Interviewer: What surface of the target does the binder cover?

Designer: The target is a caspase family p20 domain-containing protein from Accipitrinae, possibly just one domain of it. An 81-residue minibinder pairs its third strand with an exposed target strand and lays its first helix against a neighboring target helix. All structures and binding effects here come from computation, not measurement.

Interviewer: The target sequence is MSQPRQSRALVIVNTDFCSSDGDVVFGTRRGAKREAEKLSNILSRLNYKVKLMHNKTAKEIEDLYQQECCCEHGEYFVSVISSHGKEGVIFGCDSEPVKLTWIFQILSSEKCLVLTKIPKIFFIQRSVNMPLQERSPGSTL

The starting binder is MSVLESASATIIRVDDDGDVLFVIPIEIEILRADDADEIFVVIDIYGPDDLSDEVIDEVESIMERVLEAVKDDDPALLDFL

Predicted complex (target, then binder):
């Protein structure tokens, strides 16, 4: 008789952002790390094995979800993503985009057998401000 | 991937004088991967850059309610908004 496996939760929070050349692109997200810590405590009280990650690049975020496909999972998988973003996208701390659909594809039954038929619950908190270099002074509408 | 159900809501909090303290748009989507018996539940929270304690408390409440509804296999998951 086997025991049910513990469910896993991946919590990623980005608070400070630079481009690859070190320029500041997005504003600091004050309070977001405190929020992520509180959410992680809730998930721990609900018996989730929580991995809390802070200030991760787009590639590191990608790798974290791929690593979950090498883990044993319980009845649910929960992920929290808290960062700057836009429609369909969250940004790494390096200000590079990660498409949400790409994350979901990594975790799909086709690519991630360990999560087959396991509900995947995402809490995505996005600060949606545009970077300053994308603003055009002549744009109107 | 296809959307099975969706709902949206906006949380608005005001002070004692009736002035708006914050506005949090929320979207909930239940998605199914093509040809699979798997479900994604996606809660989008569009928040400010700076997260006050009041905003954090609202997000905590949302997460607790969603996780309870999912564990209860509640068909009214989208109604908690």
């Amino acid at each position: 008789m086997s025991q049910p496996r513990q469910s896993r939760a991946l919590v990623i929070v980005n608070t400070d952002f630079c481009s690859s050349d070190g320029d500041v692109v997005f504003g600091t997200r004050r309070g977001a790390k405190r929020e992520a810590e509180k959410l992680s405590n809730i998930l721990s009280r609900l018996n989730y094995k929580v991995k809390l990650m802070h200030n991760k690049t787009a590639k590191e975020i990608e790798d974290l979800y791929q690593q979950e496909c090498c883990c044993e999972h319980g009845e649910y998988f929960v992920s929290v993503i808290s960062s700057h973003g836009k429609e369909g996208v969250i940004f790494g701390c390096d200000s590079e985009p990660v498409k949400l659909t790409w994350i979901f594809q990594i975790l799909s039954s086709e690519k991630c057998l360990v999560l087959t038929k396991i509900p995947k619950i995402f809490f995505i908190q996005r600060s949606v401000n545009m970077p300053l270099q994308e603003r055009s002074p002549g744009s109107t509408l | 991937m296809s959307v099975l159900e969706s709902a949206s809501a906006t949380i608005i909090r005001v002070d004692d004088d009736g002035d708006v303290l914050f506005v949090i748009p929320i979207e909930i989507e239940i998605l199914r991967a093509d040809d699979a018996d798997e479900i994604f539940v996606v809660i989008d929270i569009y928040g400010p850059d700076d997260l006050s304690d009041e905003v954090i408390d609202e997000v905590e409440s949302i997460m607790e309610r969603v996780l309870e509804a999912v564990k209860d296999d509640d068909p009214a998951l989208l109604d908690f908004l």

Each mutant is compared with the reference, the best design so far. What about Ile43Thr, Leu51Ser and Leu67Trp together?

Designer: Binder Ile43 pairs with the target strand and touches Phe123. Leu51 rests on target Gly31, Ala32 and Glu35, and Leu67 on Leu46, Ile121 and Phe123. The mutant is predicted to bind far worse, with no reliable pose. Three hydrophobic contacts change at once, so none can be singled out.

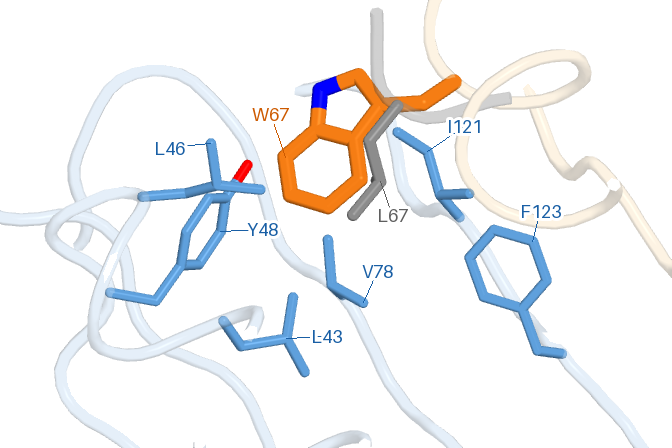
Leu67Trp near target Leu46, Ile121 and Phe123, with the old side chain gray, the new one orange and target residues blue. Dashes in these pictures mark polar contacts in a single prediction; the discussion ignores those that don't recur across predictions.

Interviewer: And Lys71Ala?

Designer: Binder Lys71 leans on target Tyr76. Predicted binding is essentially unchanged. Alanine loses the contact, while binder Val70 gains a backbone hydrogen bond to Tyr76, so the lysine seems dispensable.

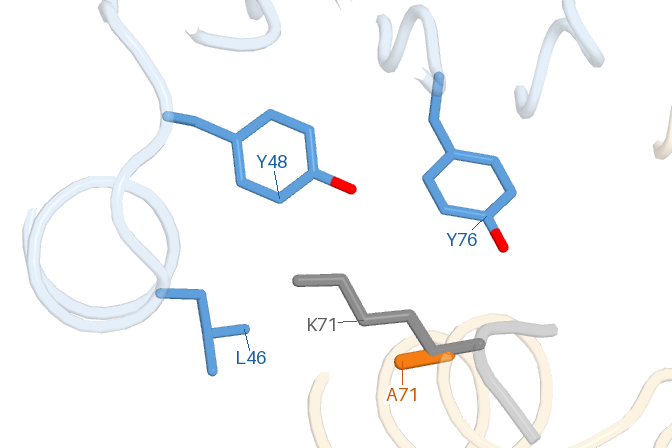
Lys71Ala beside target Leu46, Tyr48 and Tyr76.

Interviewer: How do Ile43Ala, Pro48Val and Ile62Lys fare?

Designer: Binder Ile43 and Ile62 meet target Phe123, the latter only faintly, and Pro48's backbone bonds to Ser127. The combination is computed to be strongly unfavorable. Positions 43 and 48 keep their contacts, but Lys62 has no stable partner. Thinner hydrophobic packing around Phe123 is one possible cause.

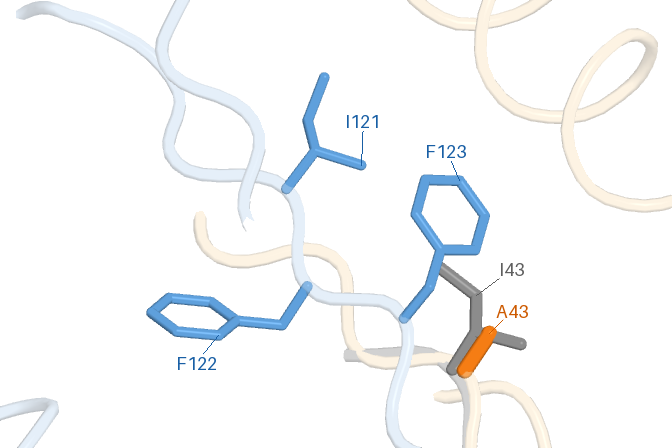
Ile43Ala beside target Ile121, Phe122 and Phe123.

Interviewer: What does Ile39Pro do?

Designer: Binder Ile39, just before the third strand, shares a backbone hydrogen bond with target Lys120. The edit is predicted to strengthen binding, and this mutant becomes the reference. Proline only grazes Pro119 and Lys120, but binder Asp37 and Glu38 gain backbone bonds to target Thr116. Its rigid ring may shape the loop for binding.

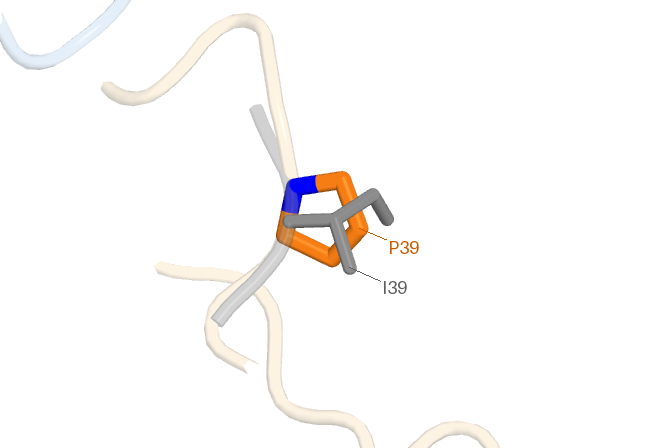
Ile39Pro, with no target residue close enough to draw.

Interviewer: Now Ile43Tyr?

Designer: Binder Ile43 bonds to the backbones of target Phe122 and Ile124 and packs against Phe123. The edit is expected to reduce affinity sharply. The binder adopts another pose, where tyrosine has no lasting contact. The ring is probably too bulky for this site.

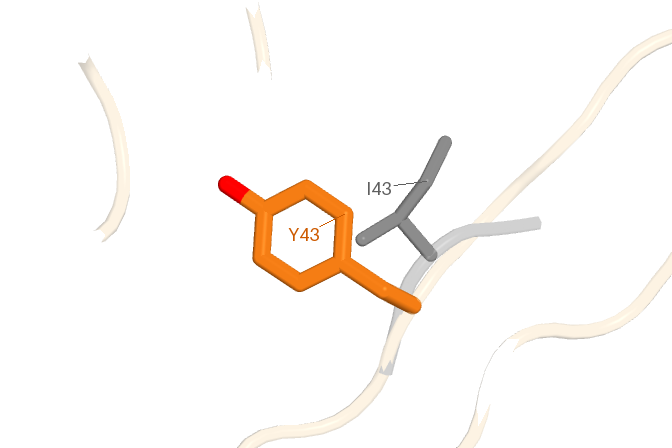
Ile43Tyr, with the old binder overlaid on the new pose.

Interviewer: What happens with Phe40Asp?

Designer: Binder Phe40, in the third strand, nestles among target Phe104, Leu107, Lys120 and Phe122. This mutant is far inferior by the score. The pose changes and aspartate finds no steady partner, probably because a small, charged group cannot replace a ring in a largely oily patch.

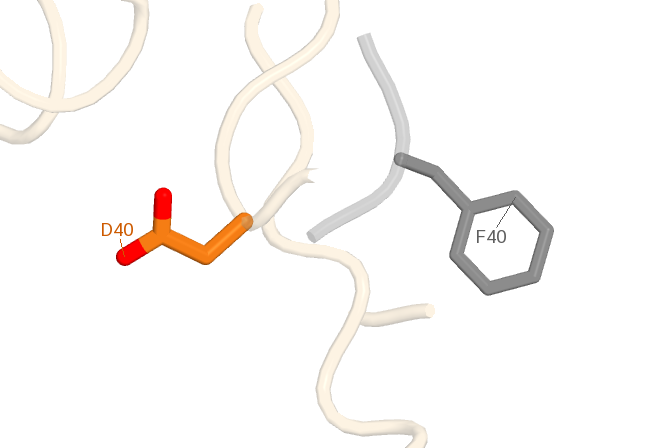
Phe40Asp, with the old binder overlaid on the new pose.

Interviewer: And Val41Ala?

Designer: Binder Val41 pairs with target Lys120 and Phe122 and touches Ile121. The edit is predicted to weaken binding greatly. Those contacts survive, though binder Asp37 moves from target Thr116 and Lys117 to Ser109. Alanine buries less surface and favors strands less than valine, which may explain the loss.

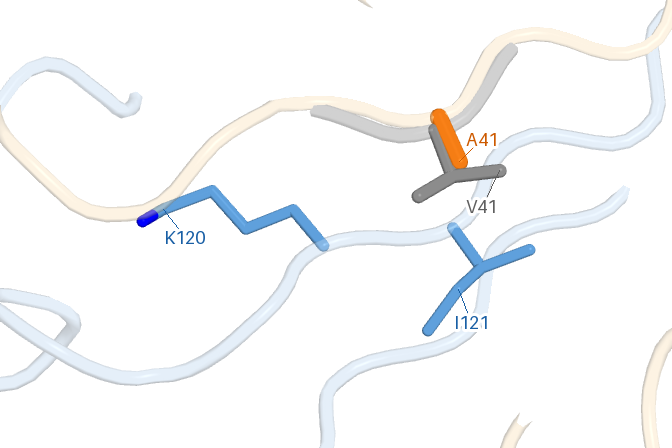
Val41Ala beside target Lys120 and Ile121.

Interviewer: What about Leu67Tyr?

Designer: In the reference, this helix leucine touches target Phe123. The mutant is predicted to bind worse. Tyrosine also reaches Leu46 and Ile121 and hydrogen-bonds to Tyr48, but the binder loop loses its bonds to Thr116. The larger ring may nudge the binder out of position.

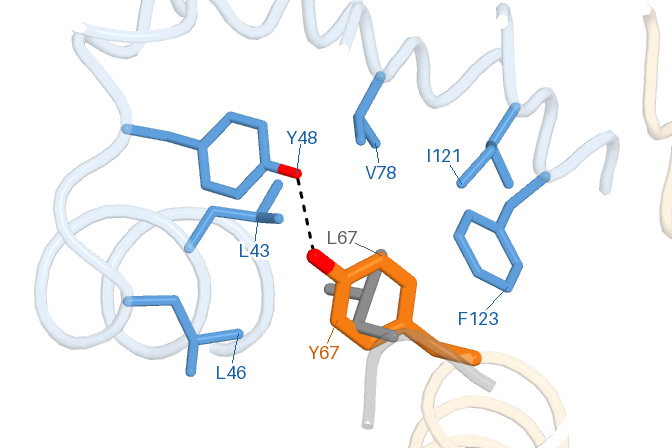
Leu67Tyr among target Leu46, Tyr48, Ile121 and Phe123.

Interviewer: And Met63Trp, in the same helix?

Designer: Binder Met63 sits among target Leu39, Ile42, Leu43 and Phe123. Tryptophan is computed to be highly unfavorable. It reaches Val80 but loses Ile42 and Leu43, and binder Val59 leaves Leu39. A flexible chain likely fits this pocket better than a rigid double ring.

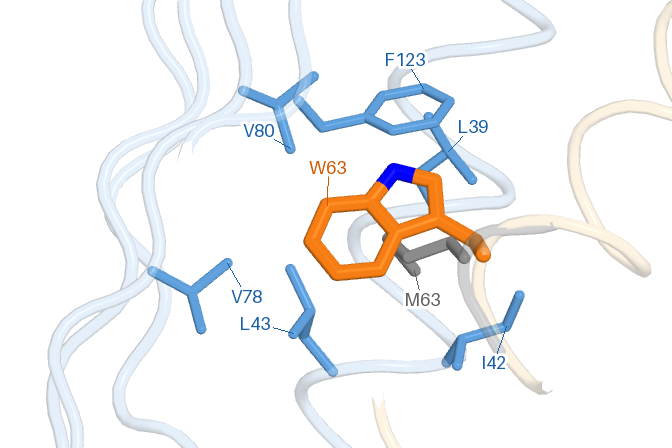
Met63Trp among target Leu39, Ile42, Leu43, Val80 and Phe123.

Interviewer: How does Ile43Met do?

Designer: Binder Ile43 holds the middle of the paired strand, against target Phe123. Predicted binding weakens greatly. Methionine keeps the local contacts, although the loop's bonds to Thr116 disappear. The position may need a compact, beta-branched hydrophobic side chain to steady the strand.

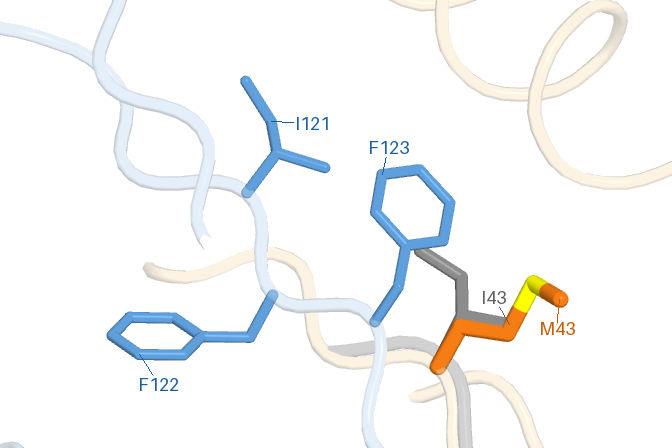
Ile43Met beside target Ile121, Phe122 and Phe123.

Interviewer: What about Asp35Glu?

Designer: Binder Asp35, in a loop, just brushes target Ser108. The edit is expected to enhance affinity, so it joins Pro39 in the reference. Glutamate has no steady target contact. Binder Glu38 gains a backbone bond to Lys120, while Asp37 loses its links to Thr116 and Lys117. These shifts don't clearly explain the gain.

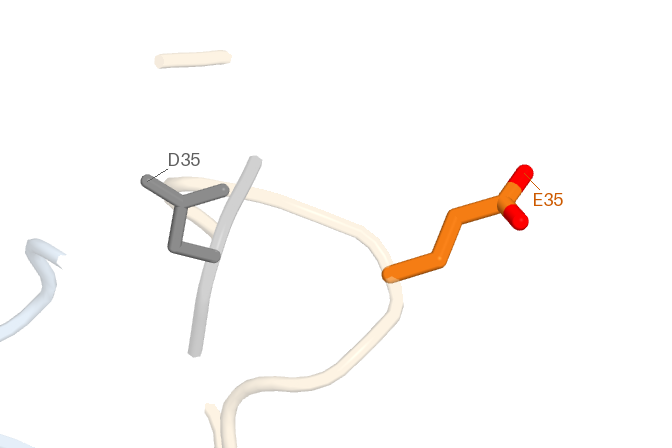
Asp35Glu, with the old binder overlaid on the new pose.

Interviewer: And Leu51His?

Designer: Binder Leu51, in the loop before the helix, bonds to target Arg30's backbone and covers Gly31, Ala32 and Glu35. The mutant is inferior by the score. Histidine adds hydrogen bonds to Arg29 and Glu35, but binder Gly47 and Pro48 lose theirs to Arg126 and Ser127. Accommodating the ring may disturb the strand's end.

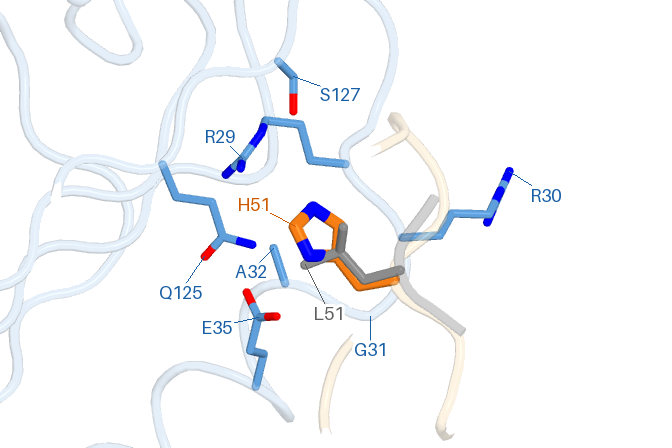
Leu51His near target Arg29, Arg30, Glu35 and Ser127.

Interviewer: Suppose Leu51His comes with Ile43Val and Asp44Asn?

Designer: Binder Leu51 and Ile43 pack as before, and Asp44 forms a salt bridge with target Arg126. Predicted binding is about level with the reference, which stays. Valine keeps the strand contacts, asparagine hydrogen-bonds to Arg126, and histidine again bonds to Arg29 and Glu35. The other edits apparently offset histidine's cost.

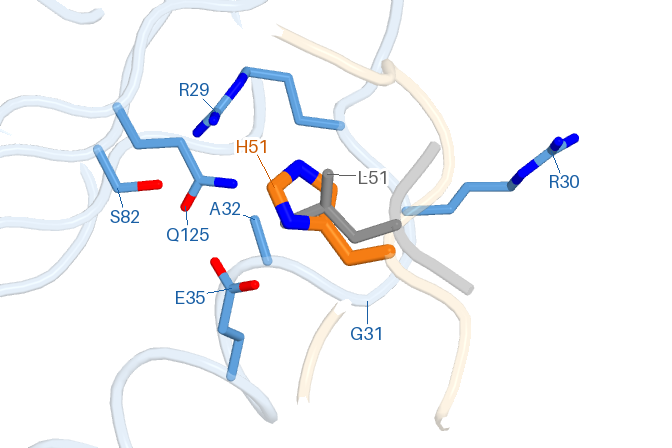
Leu51His near target Arg29, Arg30, Ala32 and Glu35.

Interviewer: What of Ala36Trp, Glu38Gly and Ile45Val?

Designer: Binder Ala36's backbone bonds to target Lys117, Glu38 runs along Thr116 to Lys120, and Ile45 pairs with Ile124 and Arg126 while touching Gln125. Together the edits are predicted to weaken binding. Tryptophan reaches Phe104 and Ser108, valine keeps isoleucine's contacts, and glycine holds none. Losing Glu38's grip is a plausible cause, though it isn't isolated.

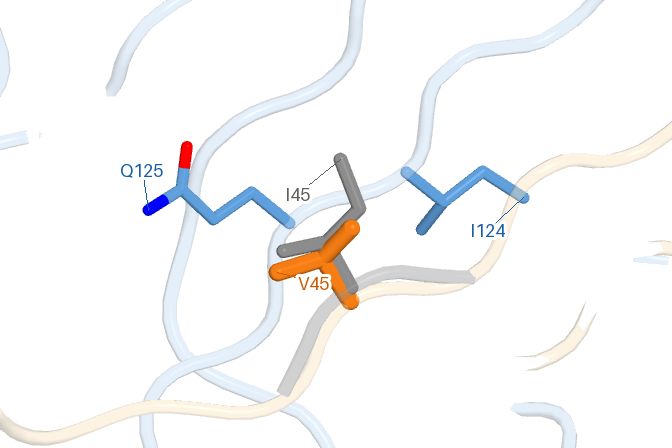
Ile45Val beside target Ile124 and Gln125.

Interviewer: And Asp44Asn alone?

Designer: Binder Asp44 pairs its charge with target Arg126. The edit is computed to be roughly neutral and isn't kept. Asparagine makes a hydrogen bond instead, suggesting the charge is unnecessary.

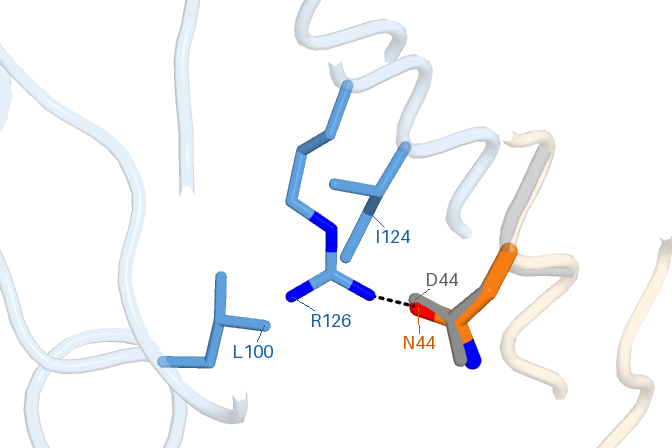
Asp44Asn near target Leu100, Ile124 and Arg126.

Interviewer: How about Ile43Val, Asp44Asn and Ile45Met?

Designer: These consecutive binder residues meet target Phe123, Arg126 and Gln125, respectively. The mutant is predicted to bind better and becomes the reference. All three keep their partners, Asn44 through a hydrogen bond, and binder Gly47 gains a backbone bond to Val128. Slightly longer strand pairing may help, but no single edit can take the credit.

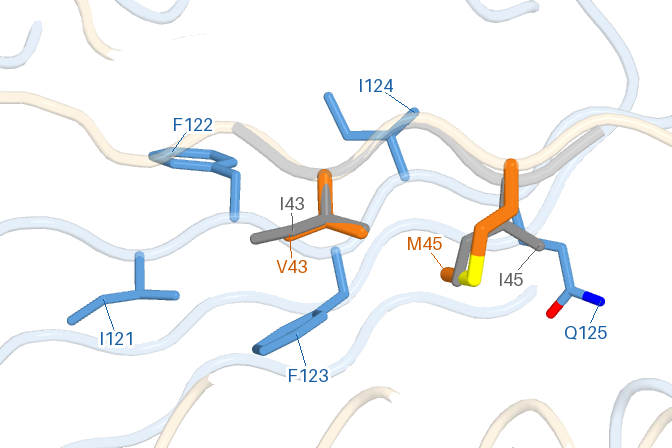
Ile43Val and Ile45Met along target Ile121 to Gln125.

Interviewer: Which design is best overall?

Designer: That one, which is predicted to bind far better than the start, with a confidently modelled interface. It carries Asp35Glu, Ile39Pro, Ile43Val, Asp44Asn and Ile45Met.

Its sequence is MSVLESASATIIRVDDDGDVLFVIPIEIEILRADEADEPFVVVNMYGPDDLSDEVIDEVESIMERVLEAVKDDDPALLDFL

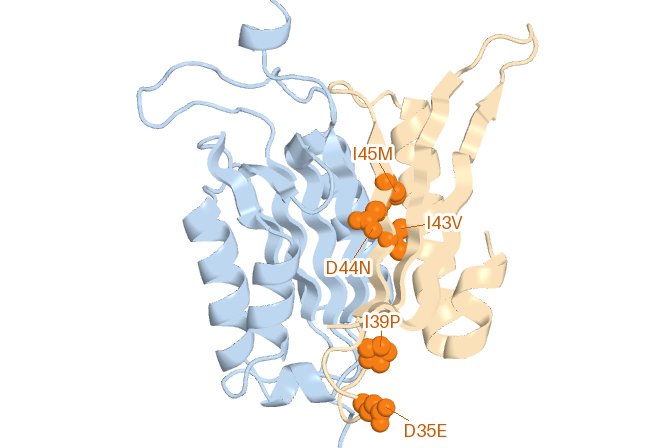
The final complex, with the target pale blue, the binder pale orange and the changed side chains as orange spheres.

Interviewer: So what does this target want from a binder?

Designer: The predictions favor continuous backbone pairing along target Lys120 to Val128, with proline at binder position 39 leading into it. Binder position 40 suits an aromatic ring against target Phe104 and Phe122. Positions 41 and 43 suit beta-branched hydrophobic residues, valine at 41 and isoleucine or valine at 43, facing Ile121 and Phe123. Position 44 can be aspartate or asparagine, and 45 accepts methionine in the final combination. Leucine at 51, methionine at 63 and leucine at 67 are favored against the target's helix and strand, while Lys71 matters little.

The predictions argue against aspartate at 40, alanine at 41, methionine or tyrosine at 43, and bulky rings at 63 or 67. Extra contacts from one side chain seem worth little when they cost backbone hydrogen bonds elsewhere.